# Changes to a minibinder against an Hpt domain-containing protein

The target is an Hpt domain-containing protein from a Synergistaceae bacterium.

Target sequence: MININDLKKFGIDVEEVTRQHKGNYEVFLNSLADFAEDKNYEQMLAFLSSNDYKSAFTHAITLKRVSGRLNFSDLYNNLRILTDLLRSCEPVNTSEIVALLKKDYAKILEAINYIK

Starting binder: GVSREEAVRVLEEVEKMGLKDLEETAKETIELFKDLGYEVDPETALVAIVSILRDAGYTDPMVIVDKAADILYFLRRNPEAAREFARQVEALQ

A model of the two together, with the target as the first chain:
């Protein structure tokens, strides 16, 4: 049995999960597990590497929306910074924020492994 | 302030792009206001959000969808702001 509060260390807003789900976490935990199949993070990074800022922006906003819905607050907050930088679709230095996003994303993958 | 007709045109452009995000944004709008106990038409609420964004100067449908999701994220974490927004939308119906 997973104690939902154990997920806080992975950058998940567990207070909001508790408020939204009111003790029935099956839907949340299934959605968290399904996030392992989301390809937007990989696509975002690939398009940034190829200087396709419009395509990177498309995947970044999708990833941000999913992060917000699933209460991945650390990842969400840094994706807000990245999407603000990318919304002009012009070249921009993203290396510092991408380093932060990689740490946030790795914590979510750890959360997914934890609930298995 | 921005007209309903203009907001509807922007929503049609977003739909034309085939973005699942518009459908998910509408679902989030419905669930938020139902949880707060307001009888708010989801299309009216979404039009109101898009109108606010158009009034703020956003014109790109992809940016509008992105910012609409940010507004919903904020409202979900700020119940008093959400209640005020829902009350305003309800008054337009």
């Amino acid at each position: 049995m997973i104690n939902i509060n154990d997920l806080k260390k992975f950058g998940i807003d567990v207070e909001e999960v508790t408020r939204q789900h009111k003790g029935n976490y099956e839907v949340f935990l299934n959605s968290l597990a399904d996030f392992a199949e989301d390809k937007n993070y990989e696509q975002m990074l690939a398009f940034l590497s190829s200087n396709d800022y419009k395509s990177a922006f498309t995947h970044a906003i999708t990833l941000k929306r999913v992060s917000g819905r699933l209460n991945f607050s650390d990842l969400y907050n840094n994706l807000r910074i990245l999407t603000d930088l990318l919304r002009s679709c012009e070249p921009v230095n993203t290396s510092e924020i991408v380093a932060l996003l990689k740490k946030d994303y790795a914590k979510i993958l750890e959360a997914i492994n934890y609930i298995k | 302030g921005v007209s309903r007709e203009e907001a509807v045109r922007v929503l049609e452009e977003v739909e034309k792009m085939g973005l699942k995000d518009l459908e998910e944004t509408a679902k989030e709008t419905i669930e938020l206001f139902k949880d707060l106990g307001y009888e708010v038409d989801p299309e009216t609420a979404l039009v109101a959000i898009v109108s606010i964004l158009r009034d703020a100067g956003y014109t790109d449908p992809m940016v509008i969808v992105d910012k609409a999701a940010d507004i919903l994220y904020f409202l979900r974490r700020n119940p008093e702001a959400a209640r005020e927004f829902a009350r305003q939308v309800e008054a337009l119906q």

All structures and outcomes here are computed, not measured, and real binding may differ.

## Aspartate 66 to glycine, arginine 76 to proline

These changes in binder helix 4 are predicted to destabilize the complex greatly, leaving no reliable pose. In the starting design, our reference, Asp66 packs against target Ile61 and forms a salt bridge with Lys64, while Arg76 makes a backbone hydrogen bond with target Arg19. Glycine cannot supply that bridge, and both replacements probably weaken the helix.

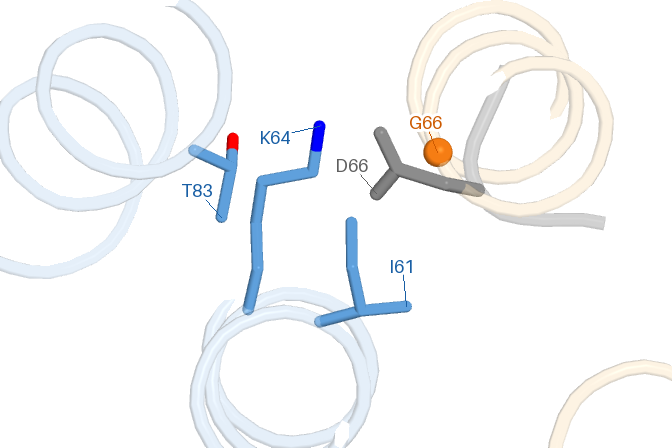
Aspartate 66 to glycine near target Ile61, Lys64 and Thr83, with the old side chain gray, the new orange and target residues blue. The close-ups each come from a single predicted structure, whose polar contacts are dashed; the discussion ignores those that don't recur across predictions.

## Glutamate 24 to aspartate, aspartate 70 to tyrosine, tyrosine 73 to glutamine

Predicted affinity falls sharply, and the binder cannot be placed with confidence. Glu24, in helix 2, only grazes target Arg69, so suspicion rests on helix 4. There Asp70 pairs with target Lys64 and hydrogen-bonds to Tyr76, while the binder's Tyr73 ring lies against target Gly68 and Tyr76.

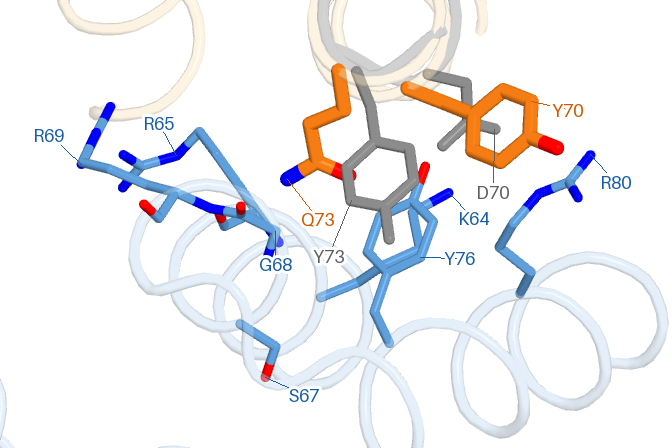
Aspartate 70 to tyrosine and tyrosine 73 to glutamine, overlaid on the earlier pose near target Lys64, Gly68 and Tyr76.

## Methionine 17 to glutamate, aspartate 21 to asparagine

The modelled interaction gets much stronger, and this design becomes the reference. Position 17, in helix 1, gains a contact with target Thr58. In helix 2, Asp21 merely rested against target Arg65, whereas Asn21 hydrogen-bonds to it and to Thr62. Binder Glu15 and Glu28 also gain salt bridges to target Lys54 and Arg65, respectively. Either change could be responsible.

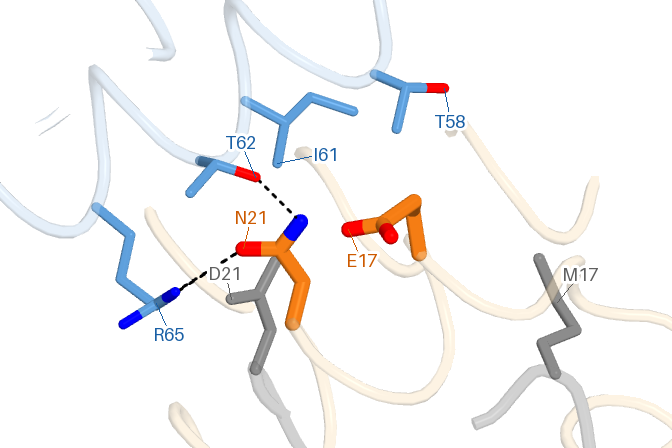
Methionine 17 to glutamate and aspartate 21 to asparagine, with target Thr58, Thr62 and Arg65.

## Asparagine 21 to aspartate, aspartate 55 to alanine

This pair is computed to be unfavorable. Asp21 keeps the hydrogen bond to target Thr62 and now forms a salt bridge with Arg65, while position 55, in helix 3, makes no lasting contact either way. Binder Glu15 loses target Lys54, but the contacts offer no clear explanation.

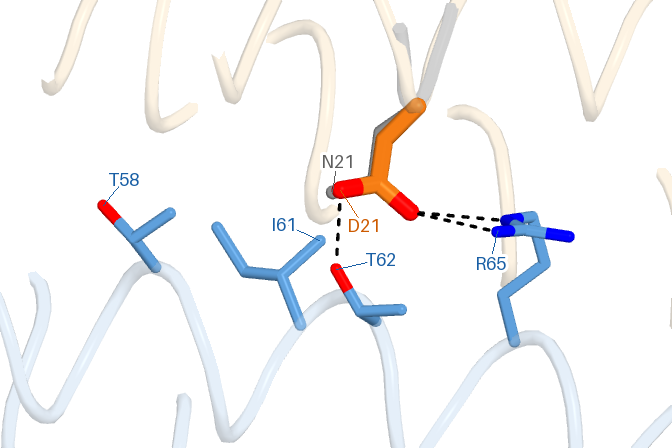
Asparagine 21 to aspartate beside target Thr62 and Arg65.

## Threonine 25 to aspartate, glutamate 28 to threonine, arginine 76 to tyrosine

Predicted affinity falls steeply. In helix 2, Asp25 gains a salt bridge to target Arg65, but Thr28 gives up those to Arg65 and Arg69. The binder's new Tyr76 keeps the backbone bond to target Arg19 and shifts its packing from Arg69 to Gln20. Contacts with target Lys54, Thr58 and Thr62 also disappear, so the cost is hard to assign.

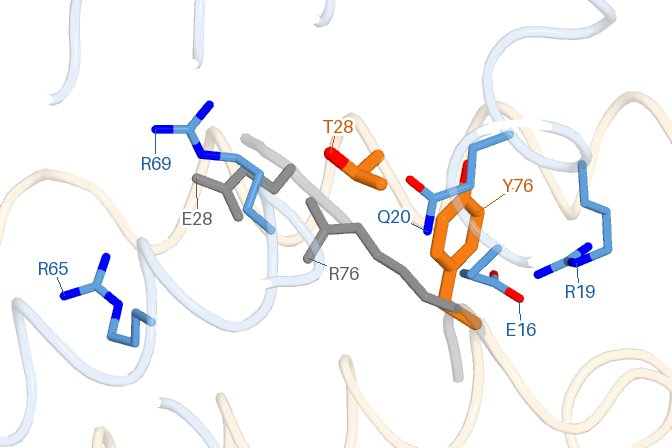
Arginine 76 to tyrosine and glutamate 28 to threonine, with target Arg19, Gln20, Arg65 and Arg69.

## Arginine 77 to histidine

Alone, this helix 4 change is predicted to destabilize the complex substantially. Arg77 lies along target Glu16 and hydrogen-bonds to Asn71 and the Gly68 backbone, whereas histidine just brushes target Asp13 and Glu16. This acidic patch seems to need arginine's reach and positively charged, hydrogen-bonding tip.

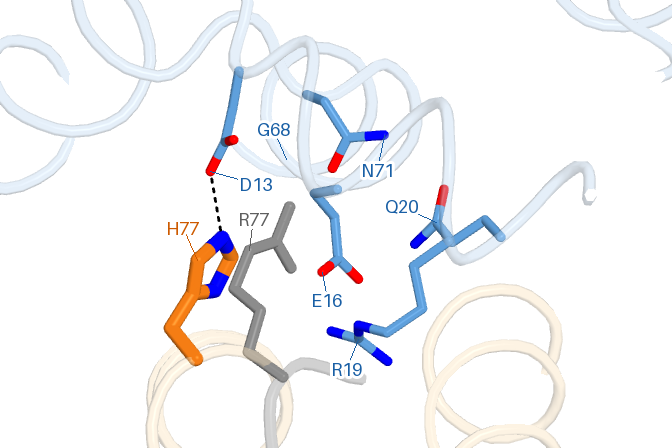
Arginine 77 to histidine among target Asp13, Glu16, Gly68 and Asn71.

## Methionine 62 to phenylalanine

Predicted affinity is essentially unchanged, so methionine stays. In helix 4, Met62 packs against target Phe57 and Thr58, and the ring keeps Phe57 while trading Thr58 for Lys54. One hydrophobic contact apparently substitutes for another.

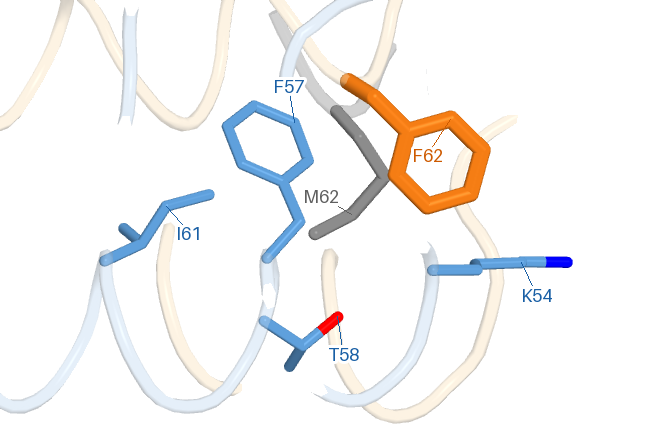
Methionine 62 to phenylalanine beside target Lys54, Phe57 and Thr58.

## Asparagine 21 to tyrosine

The modelled interaction gets weaker. The hydrogen bonds to target Thr62 and Arg65 give way to packing against Arg65 and Arg69, and the binder shifts, losing helix 1 contacts with target Lys54 and Thr58. The ring is probably too large for this polar site.

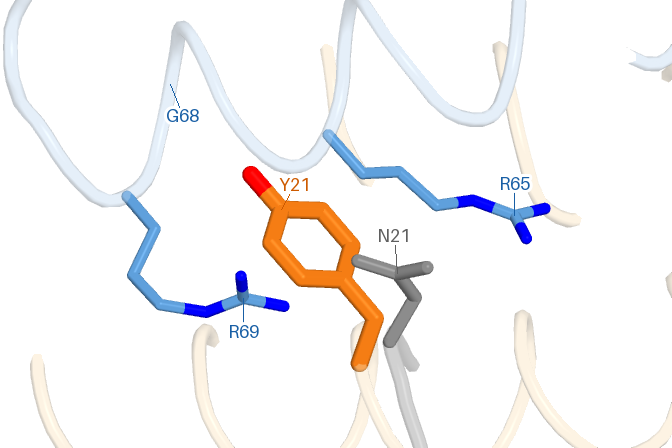
Asparagine 21 to tyrosine near target Arg65 and Arg69, with the old binder overlaid on the new pose.

## Glutamate 15 to alanine

This helix 1 change is computed to be about neutral and is not retained. Alanine loses the salt bridge to target Lys54, which suggests that this bridge contributes little.

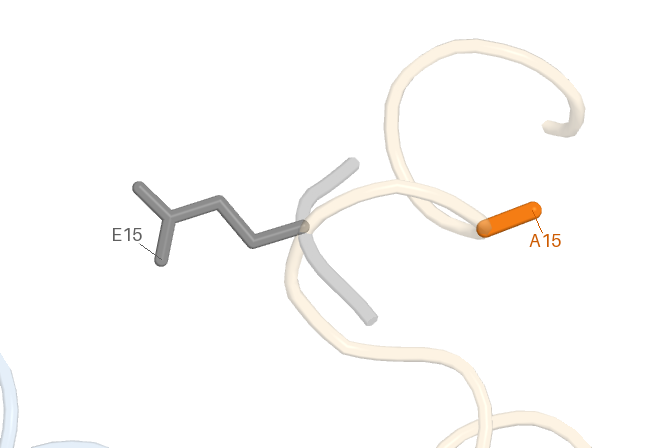
Glutamate 15 to alanine, with the old binder overlaid on the new pose and no target residue near enough to draw.

## Glutamate 15 to lysine, arginine 77 to methionine

Together these are computed to be strongly unfavorable. Lys15 loses the seemingly dispensable bridge to target Lys54. Met77 still lies along target Glu16 but cannot replace arginine's hydrogen bonds to Gly68 and Asn71. Given the histidine result, position 77 is the likelier cause.

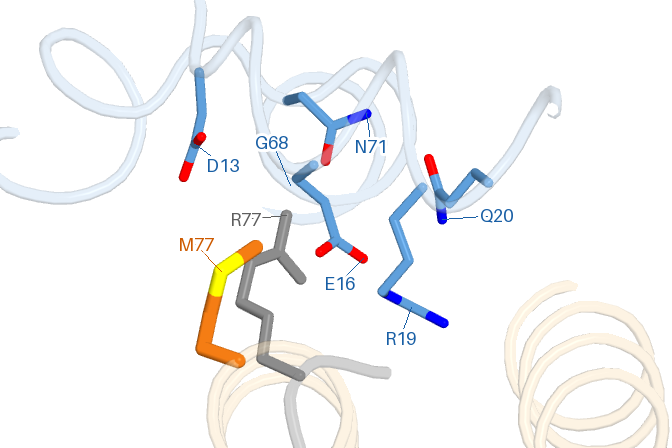
Arginine 77 to methionine near target Glu16, Gly68 and Asn71.

## Glutamate 15 to tyrosine, threonine 25 to glutamate, methionine 62 to isoleucine

The modelled interaction gets far weaker. Tyr15 finds no steady partner, and Ile62 leaves target Phe57 and Thr58, only skimming Ile61. Glu25 gains a salt bridge to target Arg65, but binder Asn21 loses its hydrogen bonds to Thr62 and Arg65. An acid at 25 may disturb that neighbor, though no change is isolated.

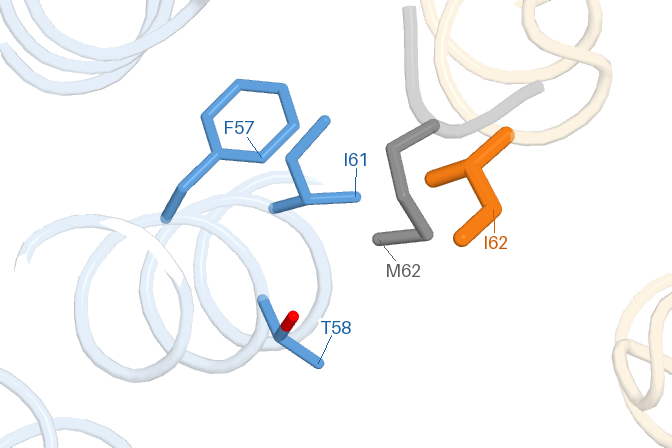
Methionine 62 to isoleucine beside target Phe57, Thr58 and Ile61.

## Glutamate 17 to tyrosine, aspartate 66 to methionine

Predicted affinity falls a long way. Position 17 moves its packing from target Thr58 to Lys54. Met66 still touches target Phe57 and Thr83 but lacks aspartate's salt bridge to Lys64 and hydrogen bond to Thr83, polar contacts that packing may be unable to replace.

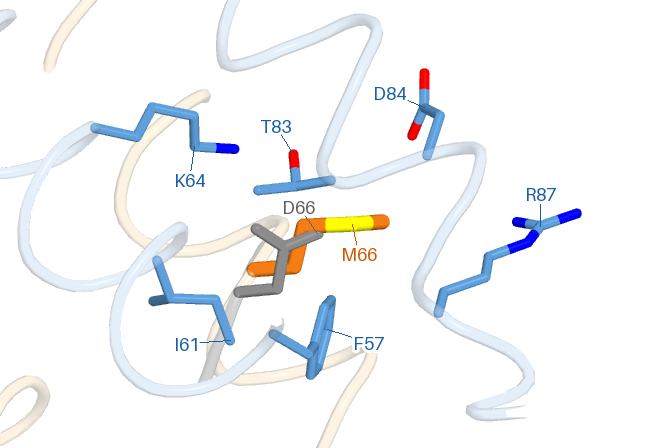
Aspartate 66 to methionine among target Phe57, Lys64 and Thr83.

## Glutamate 28 to tyrosine, aspartate 70 to proline

This design is predicted to destabilize the complex severely, and no dependable pose emerges. It removes the acids that pair with target Arg65 and Arg69 (Glu28) and with Lys64 (Asp70). Proline may also kink helix 4.

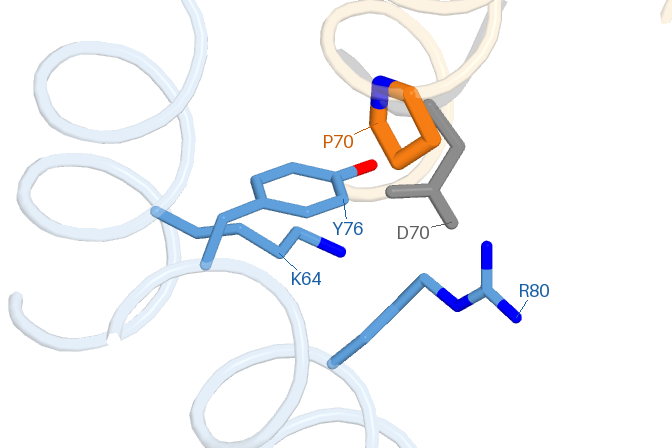
Aspartate 70 to proline, overlaid on the earlier pose near target Lys64, Tyr76 and Arg80.

## Asparagine 21 to aspartate, isoleucine 30 to valine, alanine 69 to serine

Predicted affinity rises, and all three changes enter the reference. Asp21 again bridges to target Arg65 while hydrogen-bonding to Thr62. Ser69, in helix 4, packs on target Arg65 as alanine did, and position 30, in helix 2, makes no steady contact. Asp21 also appeared in an unfavorable pair, so its bridge alone does not explain the gain.

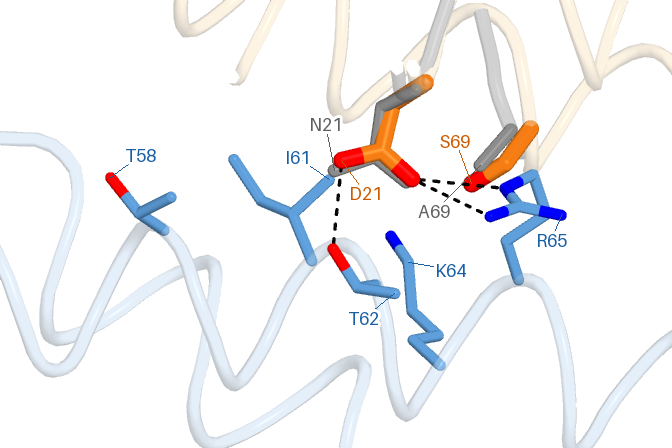
Asparagine 21 to aspartate and alanine 69 to serine near target Thr62 and Arg65.

## Glutamate 15 to glutamine, aspartate 66 to serine, tyrosine 73 to glutamate

These are computed to be highly unfavorable, leaving the binder's placement uncertain. Since position 15 tolerated alanine, the likelier costs are Asp66's salt bridge to target Lys64 and Tyr73's packing against target Gly68 and Tyr76.

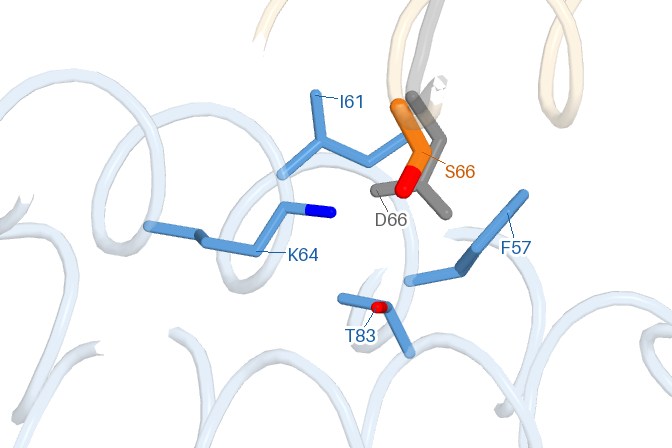
Aspartate 66 to serine, overlaid on the earlier pose near target Phe57, Ile61, Lys64 and Thr83.

## Methionine 62 to leucine

This change is predicted to stabilize the complex and joins the reference. Methionine had come to touch the target only lightly, whereas leucine settles against target Lys54, Phe57 and Thr58, probably because its shape fits better. Binder Glu17 takes over the Lys54 bridge from Glu15, and Leu19, in a binder loop, meets target Thr58.

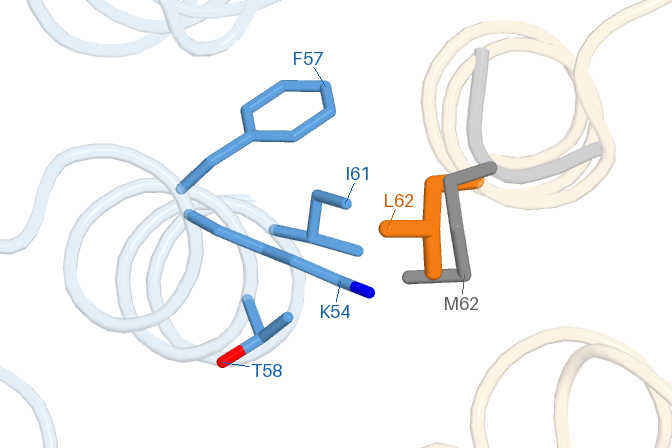
Methionine 62 to leucine against target Lys54, Phe57 and Thr58.

## Leucine 19 to phenylalanine, aspartate 21 to asparagine

The modelled interaction gets weaker. Phe19 loses leucine's contact with target Thr58, and Asn21 exchanges the salt bridge to target Arg65 for a hydrogen bond. Binder Leu62 also leaves Thr58, so disturbed packing there may contribute.

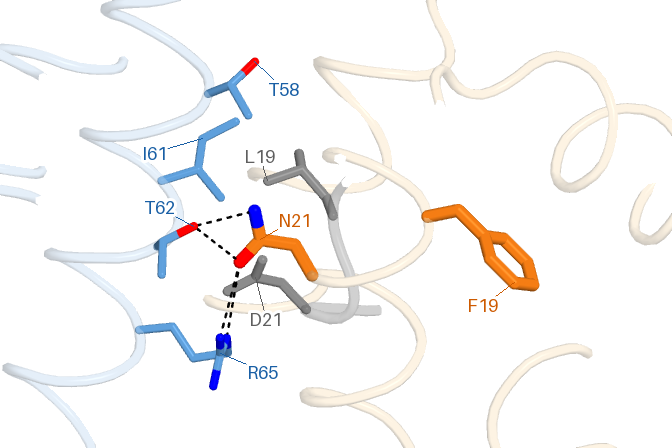
Leucine 19 to phenylalanine and aspartate 21 to asparagine, with target Thr58, Thr62 and Arg65.

## Glutamate 28 to threonine

Predicted affinity holds about level, and the reference keeps glutamate. The salt bridges to target Arg65 and Arg69 vanish, while binder Arg76 gains hydrogen bonds to target Gln20 and the Arg69 backbone. Either these compensate or the bridges matter little.

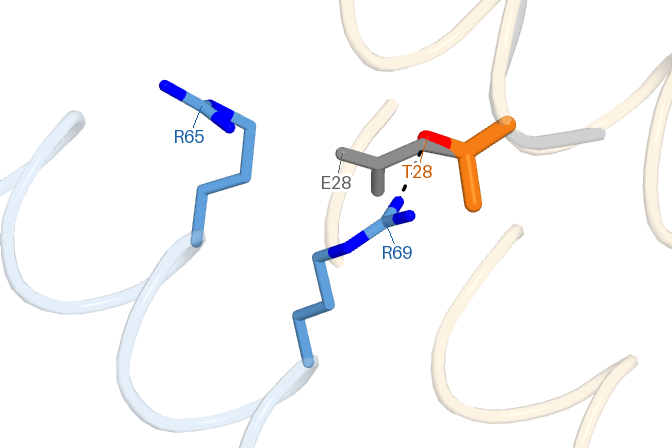
Glutamate 28 to threonine beside target Arg65 and Arg69.

## Glutamate 17 to aspartate, aspartate 66 to leucine

This pair is predicted to destabilize the complex markedly. The shorter Asp17 touches target Thr58 instead of bridging to Lys54. Leu66 keeps aspartate's packing and adds target Arg87, but forfeits the salt bridge to Lys64, and binder Asp21 loses target Thr62. As with methionine, a hydrophobic side chain seems a poor substitute at 66.

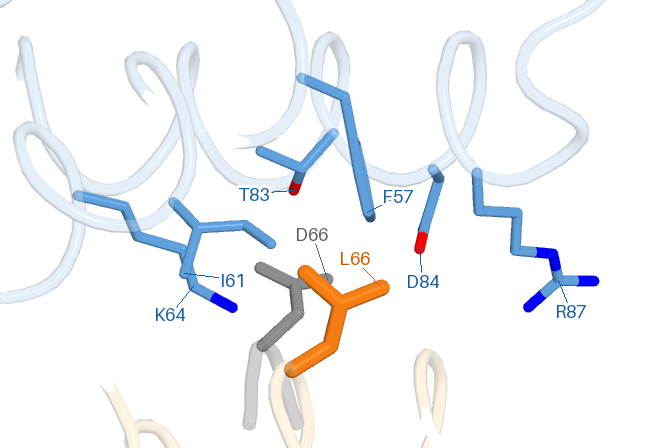
Aspartate 66 to leucine among target Phe57, Ile61, Lys64 and Arg87.

## The final design and what the predictions favor

The best design is the one that introduced Leu62. It also differs from the start by Glu17, Val30 and Ser69, and has a confidently modelled interface and much higher predicted affinity.

Final binder: GVSREEAVRVLEEVEKEGLKDLEETAKETVELFKDLGYEVDPETALVAIVSILRDAGYTDPLVIVDKASDILYFLRRNPEAAREFARQVEALQ

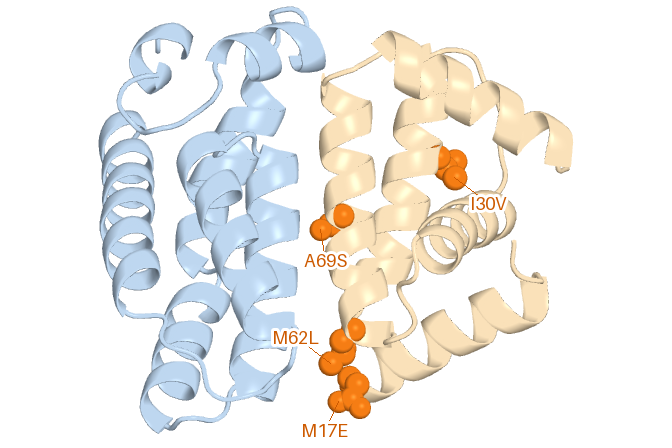
The final complex, with the target pale blue, the binder pale orange and side chains differing from the start as orange spheres.

The predictions favor an interface carried by binder helix 4. The clearest single-change evidence supports arginine at 77, facing target Asp13 and Glu16, and leucine at 62, against target Phe57 and Thr58. Aspartates at 66 and 70 pair with target Lys64, and Tyr73 covers target Gly68 and Tyr76. Every design replacing one of these three fared much worse, though always with other changes present.

Alongside that helix, the models favor a small polar residue at 21, aspartate or asparagine, for target Thr62 and Arg65. Glu17 usefully reaches target Lys54 or Thr58, though its effect is never isolated. Positions 15 and 28 can each lose their salt bridges at little predicted cost.

The predictions argue against a bulky ring at 21 and against shortening or neutralizing Arg77. Less directly, they discourage hydrophobic residues at 66, acids at 25, and proline or glycine in helix 4.